Biochemist: A phenylalanine juts from a helix in the middle of this site, with acidic residues nearby. The target is a DUF2203 family protein from Bacillaceae, with this sequence: MFRKYFGLKEANAVLPDVREEMVHLQHLQHEYKTSYHHLQAVKKGRLQEDTTFKEDIFVLESAIDFMEIQALQLLQQLEAAGIYIKSIEKGIVAFPARLDGKSIFLSWKQGEEYISYYYEWSESMEHRRTIGKTDDD

The starting design is an 83-residue minibinder: MDLYDFIIELSKSLPFSDDEVEQLEEIFEKMISSNLSSEKLQERYQAFVKFVSKNGAGNSEEQVEKVREIIRKFLRKKLLGEE

Co-folded model of the target and the binder:
Amino acid sequence: MFRKYFGLKEANAVLPDVREEMVHLQHLQHEYKTSYHHLQAVKKGRLQEDTTFKEDIFVLESAIDFMEIQALQLLQQLEAAGIYIKSIEKGIVAFPARLDGKSIFLSWKQGEEYISYYYEWSESMEHRRTIGKTDDD
Amino acid sequence: MDLYDFIIELSKSLPFSDDEVEQLEEIFEKMISSNLSSEKLQERYQAFVKFVSKNGAGNSEEQVEKVREIIRKFLRKKLLGEE
């Protein structure tokens, strides 16, 4: 099999770590956007008149490159562990699982205390269903 | 690409003295240590970028962009396992 399948208890057990990683990804995304907008403002102040090396632009561009690579590294590590970040901005995570012989995703959205929803692989997160009491056992 | 090949490729884009090449090697070896925390790696990367930036004064924007792409490619190789 190409993917790891999680049990509900197993997924909830790693959720604290996933929660921390989501916060880190969101912080990097915010810093990236802020630095990118700053870089664009600096470039507009200098664009028409000068092709010479700008030390401050180089440092800022290099910092942005590093933030991008850090975010990609975190995403790569999560996916290697079988955990899929569906949206950094919205805080949406999917865990591959099986239910009654079907492949599903256990669905978690930031702000939820536990993993309480699922959807089938043919569906999207918008159609996720509550995990019933019999599913919990 | 190992560290020595990286430093040679970088020096082709900017003029570095023998002393500056030695400093780049020392800084970069400390940067790529497998023992560094994420915070220490970022701190060392910033120091390295500032060193390259100071030695880039007087070069064209095009030359410096080439140097930036070399650094970016190396980081992707080391941190993401890319070719």

How do they meet?

Structural biologist: Every structure and outcome here is a prediction, not a measurement. Your phenylalanine is target F66, which the binder's third helix covers. The fourth helix runs past target E61 and D65 toward I69 and L72, and both helices touch target F58.

Biochemist: Call the best design at each step the parent sequence. Should binder mutation L41Q be considered a gain-of-binding variant?

Structural biologist: Yes, it is predicted to gain binding, and it is carried forward. In the third helix, glutamine rests against target F66 as leucine does. Binder Q42 gains a hydrogen bond to target Q70, and binder V67 reaches target F58, so the benefit may be indirect.

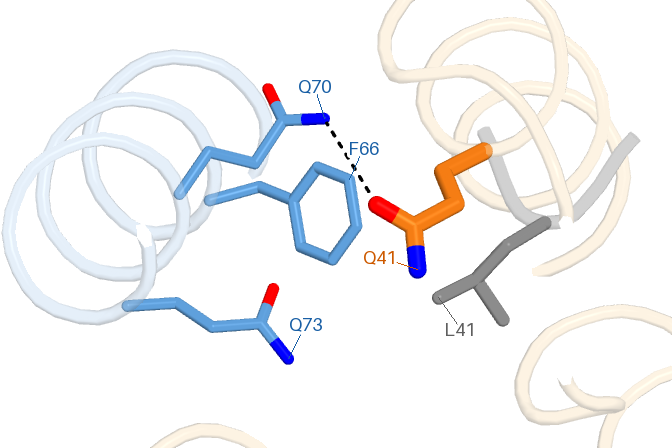
Binder L41Q is shown near target F66, Q70 and Q73, with the old side chain gray, the new one orange and target residues blue. The close-ups each come from a single predicted structure, whose polar contacts are dashed; the discussion ignores those that don't recur across predictions.

Biochemist: Would L80V be a stronger or a weaker candidate for binding?

Structural biologist: Weaker, the prediction suggests, so leucine stays. At the end of the fourth helix, it touches target I69, L72 and Q73, while its backbone hydrogen-bonds to target Q76. Valine loses the I69 contact and that bond, perhaps because it is too short to seat this end properly.

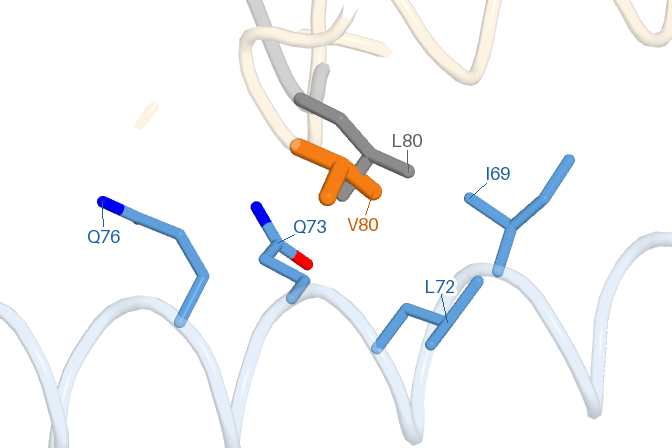
Binder L80V is shown with target I69, L72, Q73 and Q76.

Biochemist: Suppose R72Y is introduced. What happens to binding?

Structural biologist: Little change is expected, and the parent sequence stands. This fourth-helix arginine forms a salt bridge with target D65. Tyrosine instead lies against target D65 and I69 and hydrogen-bonds to target E68, which may compensate for the lost charge pair.

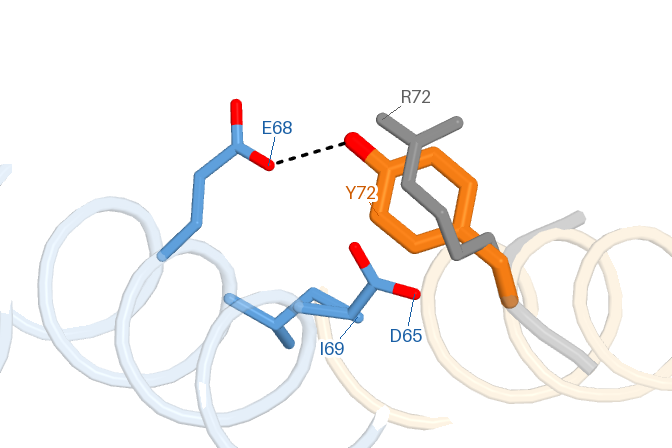
Binder R72Y is shown with target D65, E68 and I69.

Biochemist: Does K50Y together with R68H count as a gain?

Structural biologist: No, the pair loses predicted binding and is dropped. Third-helix Y50 makes fuller contact with target V59 than lysine does. In the fourth helix, R68 forms salt bridges with target E61 and D65. Histidine keeps touching target F58, adds S62 and hydrogen-bonds to E61, but forms neither bridge. A shorter, mostly neutral side chain plausibly suits this acidic patch less well, though neither mutation is isolated.

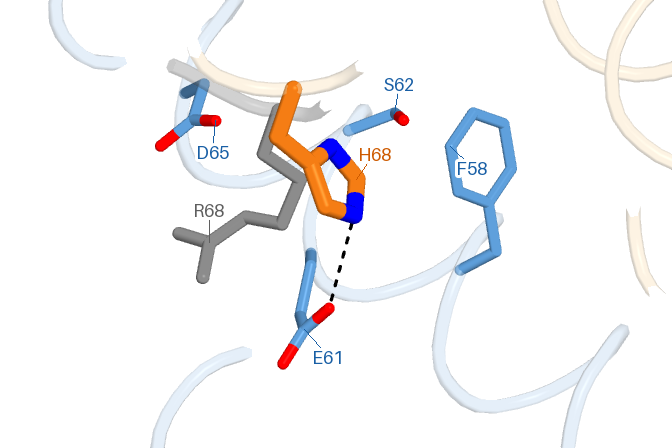
Binder R68H is shown with target F58, E61, S62 and D65.

Biochemist: Would Y45H with L79F make a stronger or a weaker candidate?

Structural biologist: Stronger, by prediction, and both join the parent sequence. Fourth-helix F79 keeps leucine's contact with target I69 and its backbone hydrogen bond to target Q73, while its ring also meets target F66 and Q73. Third-helix H45 stays against target S62 and F66 but lacks tyrosine's hydrogen bond to the S62 backbone. Elsewhere, binder Q42 gains a hydrogen bond to target E31, binder R72 loses its salt bridge, and binder L75 leaves target F66 and I69. The added aromatic contact may outweigh those losses, but the credit belongs to the pair.

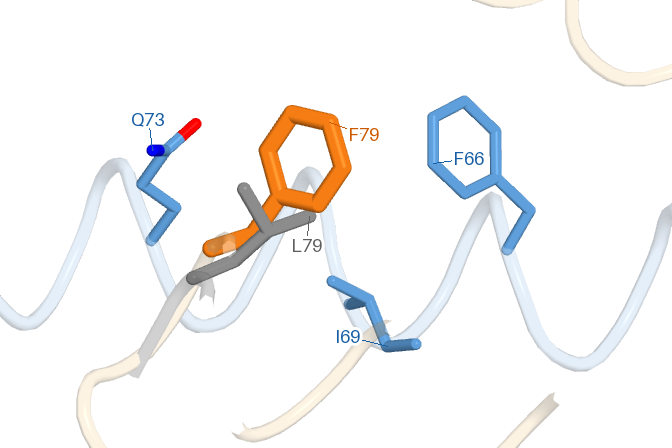
Binder L79F is shown with target F66, I69 and Q73.

Biochemist: What happens if Y4K goes in?

Structural biologist: Predicted binding hardly moves, so tyrosine remains. Neither side chain makes lasting contact with the target from the first helix. Binder V49 picks up target F58 and binder S53 bonds to target E55, without evident benefit.

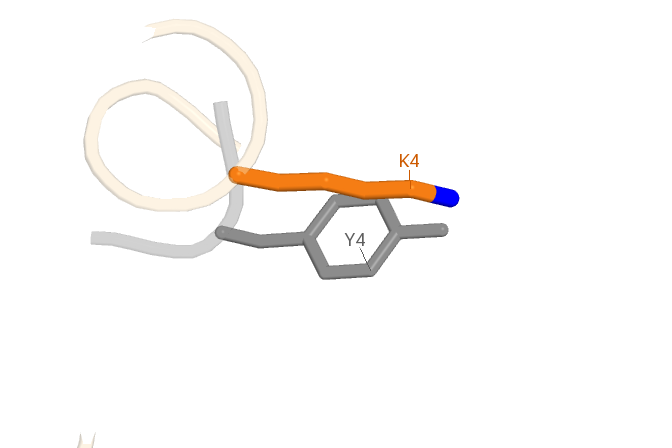
Binder Y4K is shown, with no target residue close enough to draw.

Biochemist: Is Q46E a gain-of-binding mutation?

Structural biologist: No, it is modelled as neutral and left out. Glutamine and glutamate both only graze target V59 from the third helix, and the new charge finds no partner.

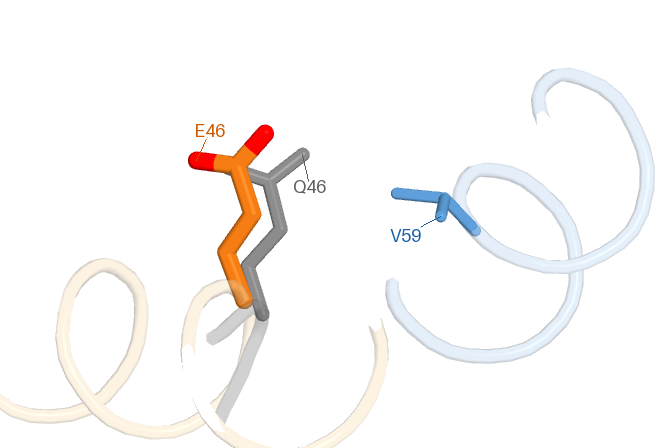
Binder Q46E is shown with target V59.

Biochemist: Is S38N a stronger candidate or a weaker one?

Structural biologist: Neither; it is computed to be equivalent, so serine stays. Early in the third helix, serine hydrogen-bonds to target H24 and Q70. Asparagine gives up those side-chain bonds but leans on Q70 and keeps the backbone bond to it, suggesting that serine's hydroxyl is dispensable.

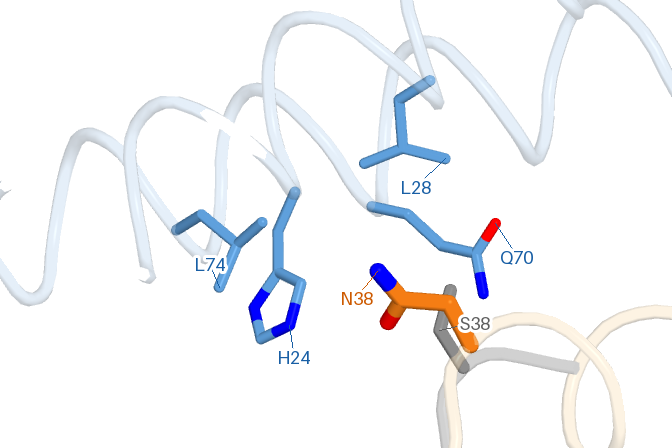
Binder S38N is shown with target H24, L28, Q70 and L74.

Biochemist: Suppose S53G and A57S arrive together. What follows?

Structural biologist: Probably little change in modelled binding, and neither is kept. Third-helix S53 hydrogen-bonds to target D56 and touches target F58, whereas glycine only skims that surface. In the following loop, S57 brushes target F53, where alanine has no stable contact. Gains elsewhere, including a salt bridge from binder E61 to target R46, may offset the loss.

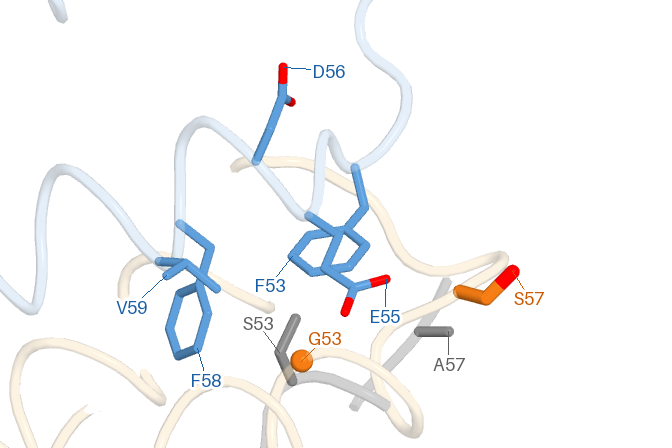
Binder S53G and A57S are shown with target F53, E55, D56, F58 and V59.

Biochemist: Should V49I be considered a gain?

Structural biologist: No, predicted binding is unchanged, and valine remains. From the third helix, valine meets target V59 and S62. The larger isoleucine also reaches target F58, so there seems to be room for it, but the extra contact brings no clear advantage.

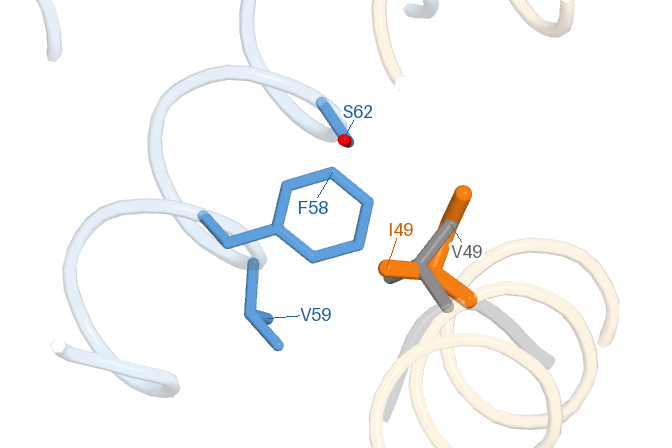
Binder V49I is shown with target F58, V59 and S62.

Biochemist: Would E65R with L80I be stronger or weaker?

Structural biologist: Neither; the prediction matches the parent sequence, which stands. In the fourth helix, E65R removes a negative charge close to target E61, but arginine finds no steady partner. Binder I80 loses target I69, as valine does, yet keeps target L72, Q73 and the backbone bond to Q76. Losing I69 may therefore not explain valine's result alone, although these two mutations could be offsetting each other.

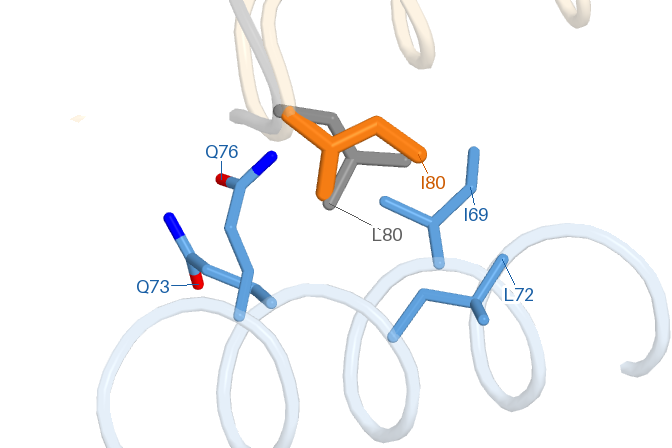
Binder L80I is shown with target I69, L72, Q73 and Q76.

Biochemist: Suppose the next step combines K50Y and L80T. What happens to binding?

Structural biologist: It is predicted to weaken greatly, and both are discarded. In the parent sequence, binder K50 touches target V59, and binder L80 sits against target I69, L72 and Q73. The variant cannot be placed reliably on the target, so its contacts are unknown. Small, polar threonine plausibly suits that greasy patch poorly, in line with valine's result. However, K50Y now appears in two unfavorable pairs and may share the blame.

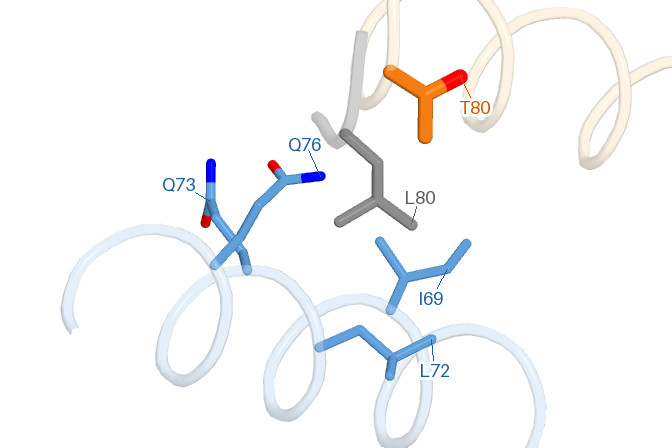
Binder L80T is shown with target I69, L72, Q73 and Q76, with the variant laid onto the parent sequence's pose.

Biochemist: Is S38I with H45F a gain-of-binding variant?

Structural biologist: No, it is predicted to be neutral, and the parent sequence stands. Binder I38 trades serine's side-chain hydrogen bonds for contact with target H24, L28 and L74, keeping the backbone bond to target Q70. Binder F45 covers target S62 and F66 as histidine does, and binder L75 regains target F66 and I69. The contacts don't explain why this added packing brings no gain.

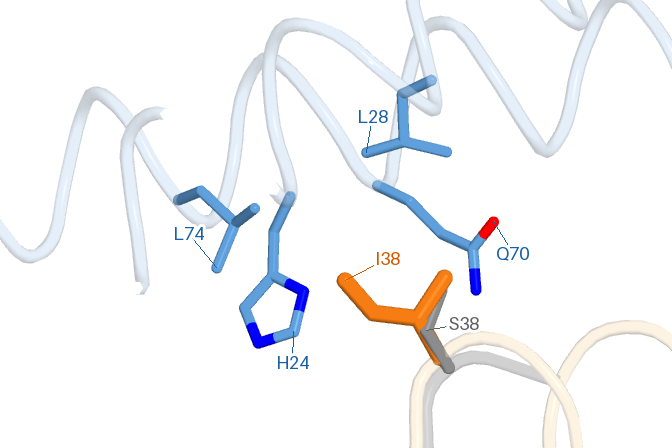
Binder S38I is shown with target H24, L28, Q70 and L74.

Biochemist: Would S38I with V64M be a stronger or a weaker candidate?

Structural biologist: Stronger, according to the prediction, and both are carried forward. Isoleucine again replaces serine's side-chain bonds with nonpolar contact, here against target H24 and L28, and the backbone bond to target Q70 persists. Fourth-helix M64 touches target F58 as valine does, while binder E61 gains a salt bridge to target R46. Flexible methionine may fit the ring better, but neither mutation appears alone, and H45F could be masking a benefit of S38I in the previous step.

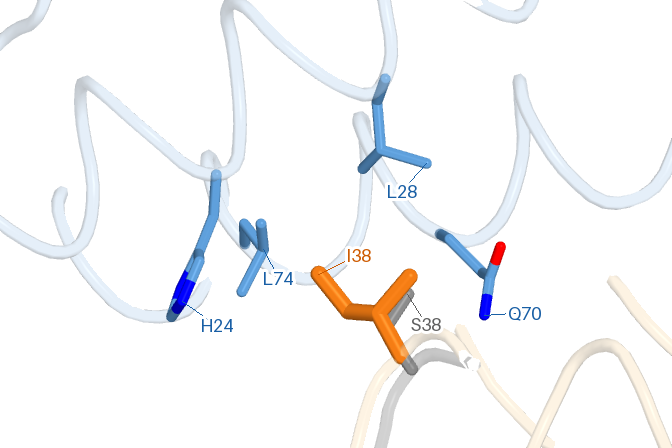
Binder S38I is shown beside target H24, L28, Q70 and L74.

Biochemist: What would K50I do to binding?

Structural biologist: Very little is expected, so lysine stays. Both side chains rest against target V59, and lysine's hydrocarbon stem may already supply what isoleucine offers.

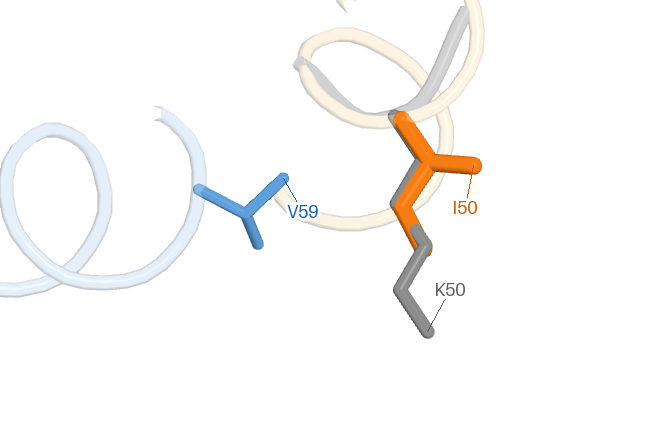
Binder K50I is shown with target V59.

Biochemist: Does binder E61D count as a gain?

Structural biologist: No, computed binding is about the same, and glutamate is retained. From the start of the fourth helix, it forms a salt bridge with target R46, which the shorter aspartate scarcely reaches. That suggests the bridge contributes little.

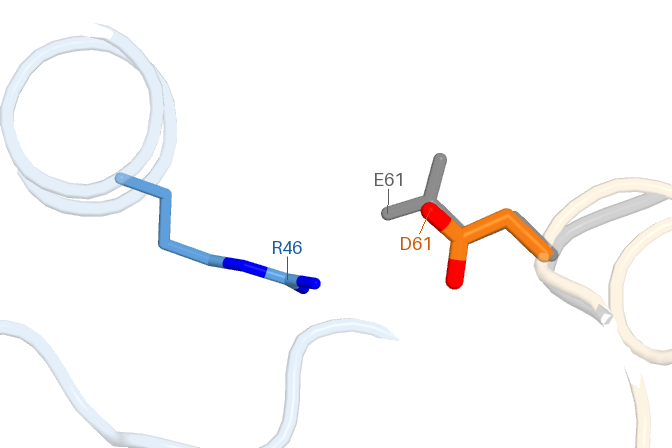
Binder E61D is shown with target R46.

Biochemist: Would I32L be stronger or weaker?

Structural biologist: Neither; it looks equivalent in the prediction and is not adopted. The position lies in the second helix, where neither side chain keeps contact with the target.

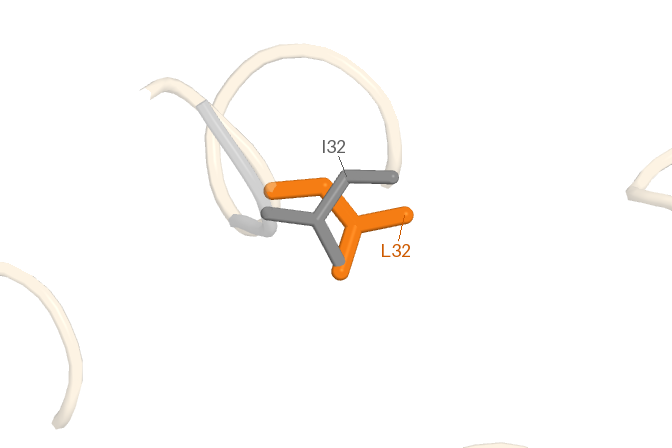
Binder I32L is shown, with no target residue near enough to draw.

Biochemist: Which design comes out best overall?

Structural biologist: The one carrying S38I, L41Q, Y45H, V64M and L79F. It is predicted to be far better than the start, with a confidently modelled interface: MDLYDFIIELSKSLPFSDDEVEQLEEIFEKMISSNLSIEKQQERHQAFVKFVSKNGAGNSEEQMEKVREIIRKFLRKKFLGEE

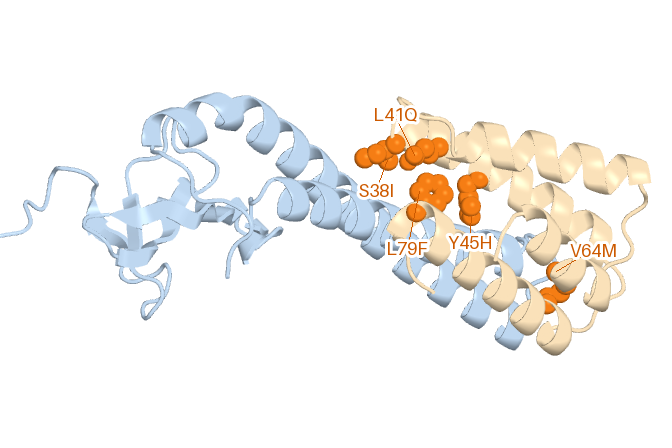
The whole final complex is shown with the target pale blue, the binder pale orange and side chains that differ from the start as orange spheres.

Biochemist: So what does this target want from a binder?

Structural biologist: The predictions favor two helices that cover its exposed hydrophobic residues. Around target F66, they favor binder glutamine at 41, a ring at 45 and phenylalanine at 79, with binder Q42 hydrogen-bonding to target E31 and Q70. Target F58 takes nonpolar side chains at binder 52, 64 and 67, and target H24 and L28 accommodate isoleucine at 38. Among the retained mutations, only L41Q is supported on its own; the others come as pairs.

They also favor a long, positive side chain at binder 68, spanning target E61 and D65, and a leucine-sized hydrophobic one at 80, beside target L72 and Q73. They disfavor valine at 80, and tyrosine at 50 combined with either histidine at 68 or threonine at 80. Mutations away from the interface, or adjustments to charges at its rim, are expected to offer little.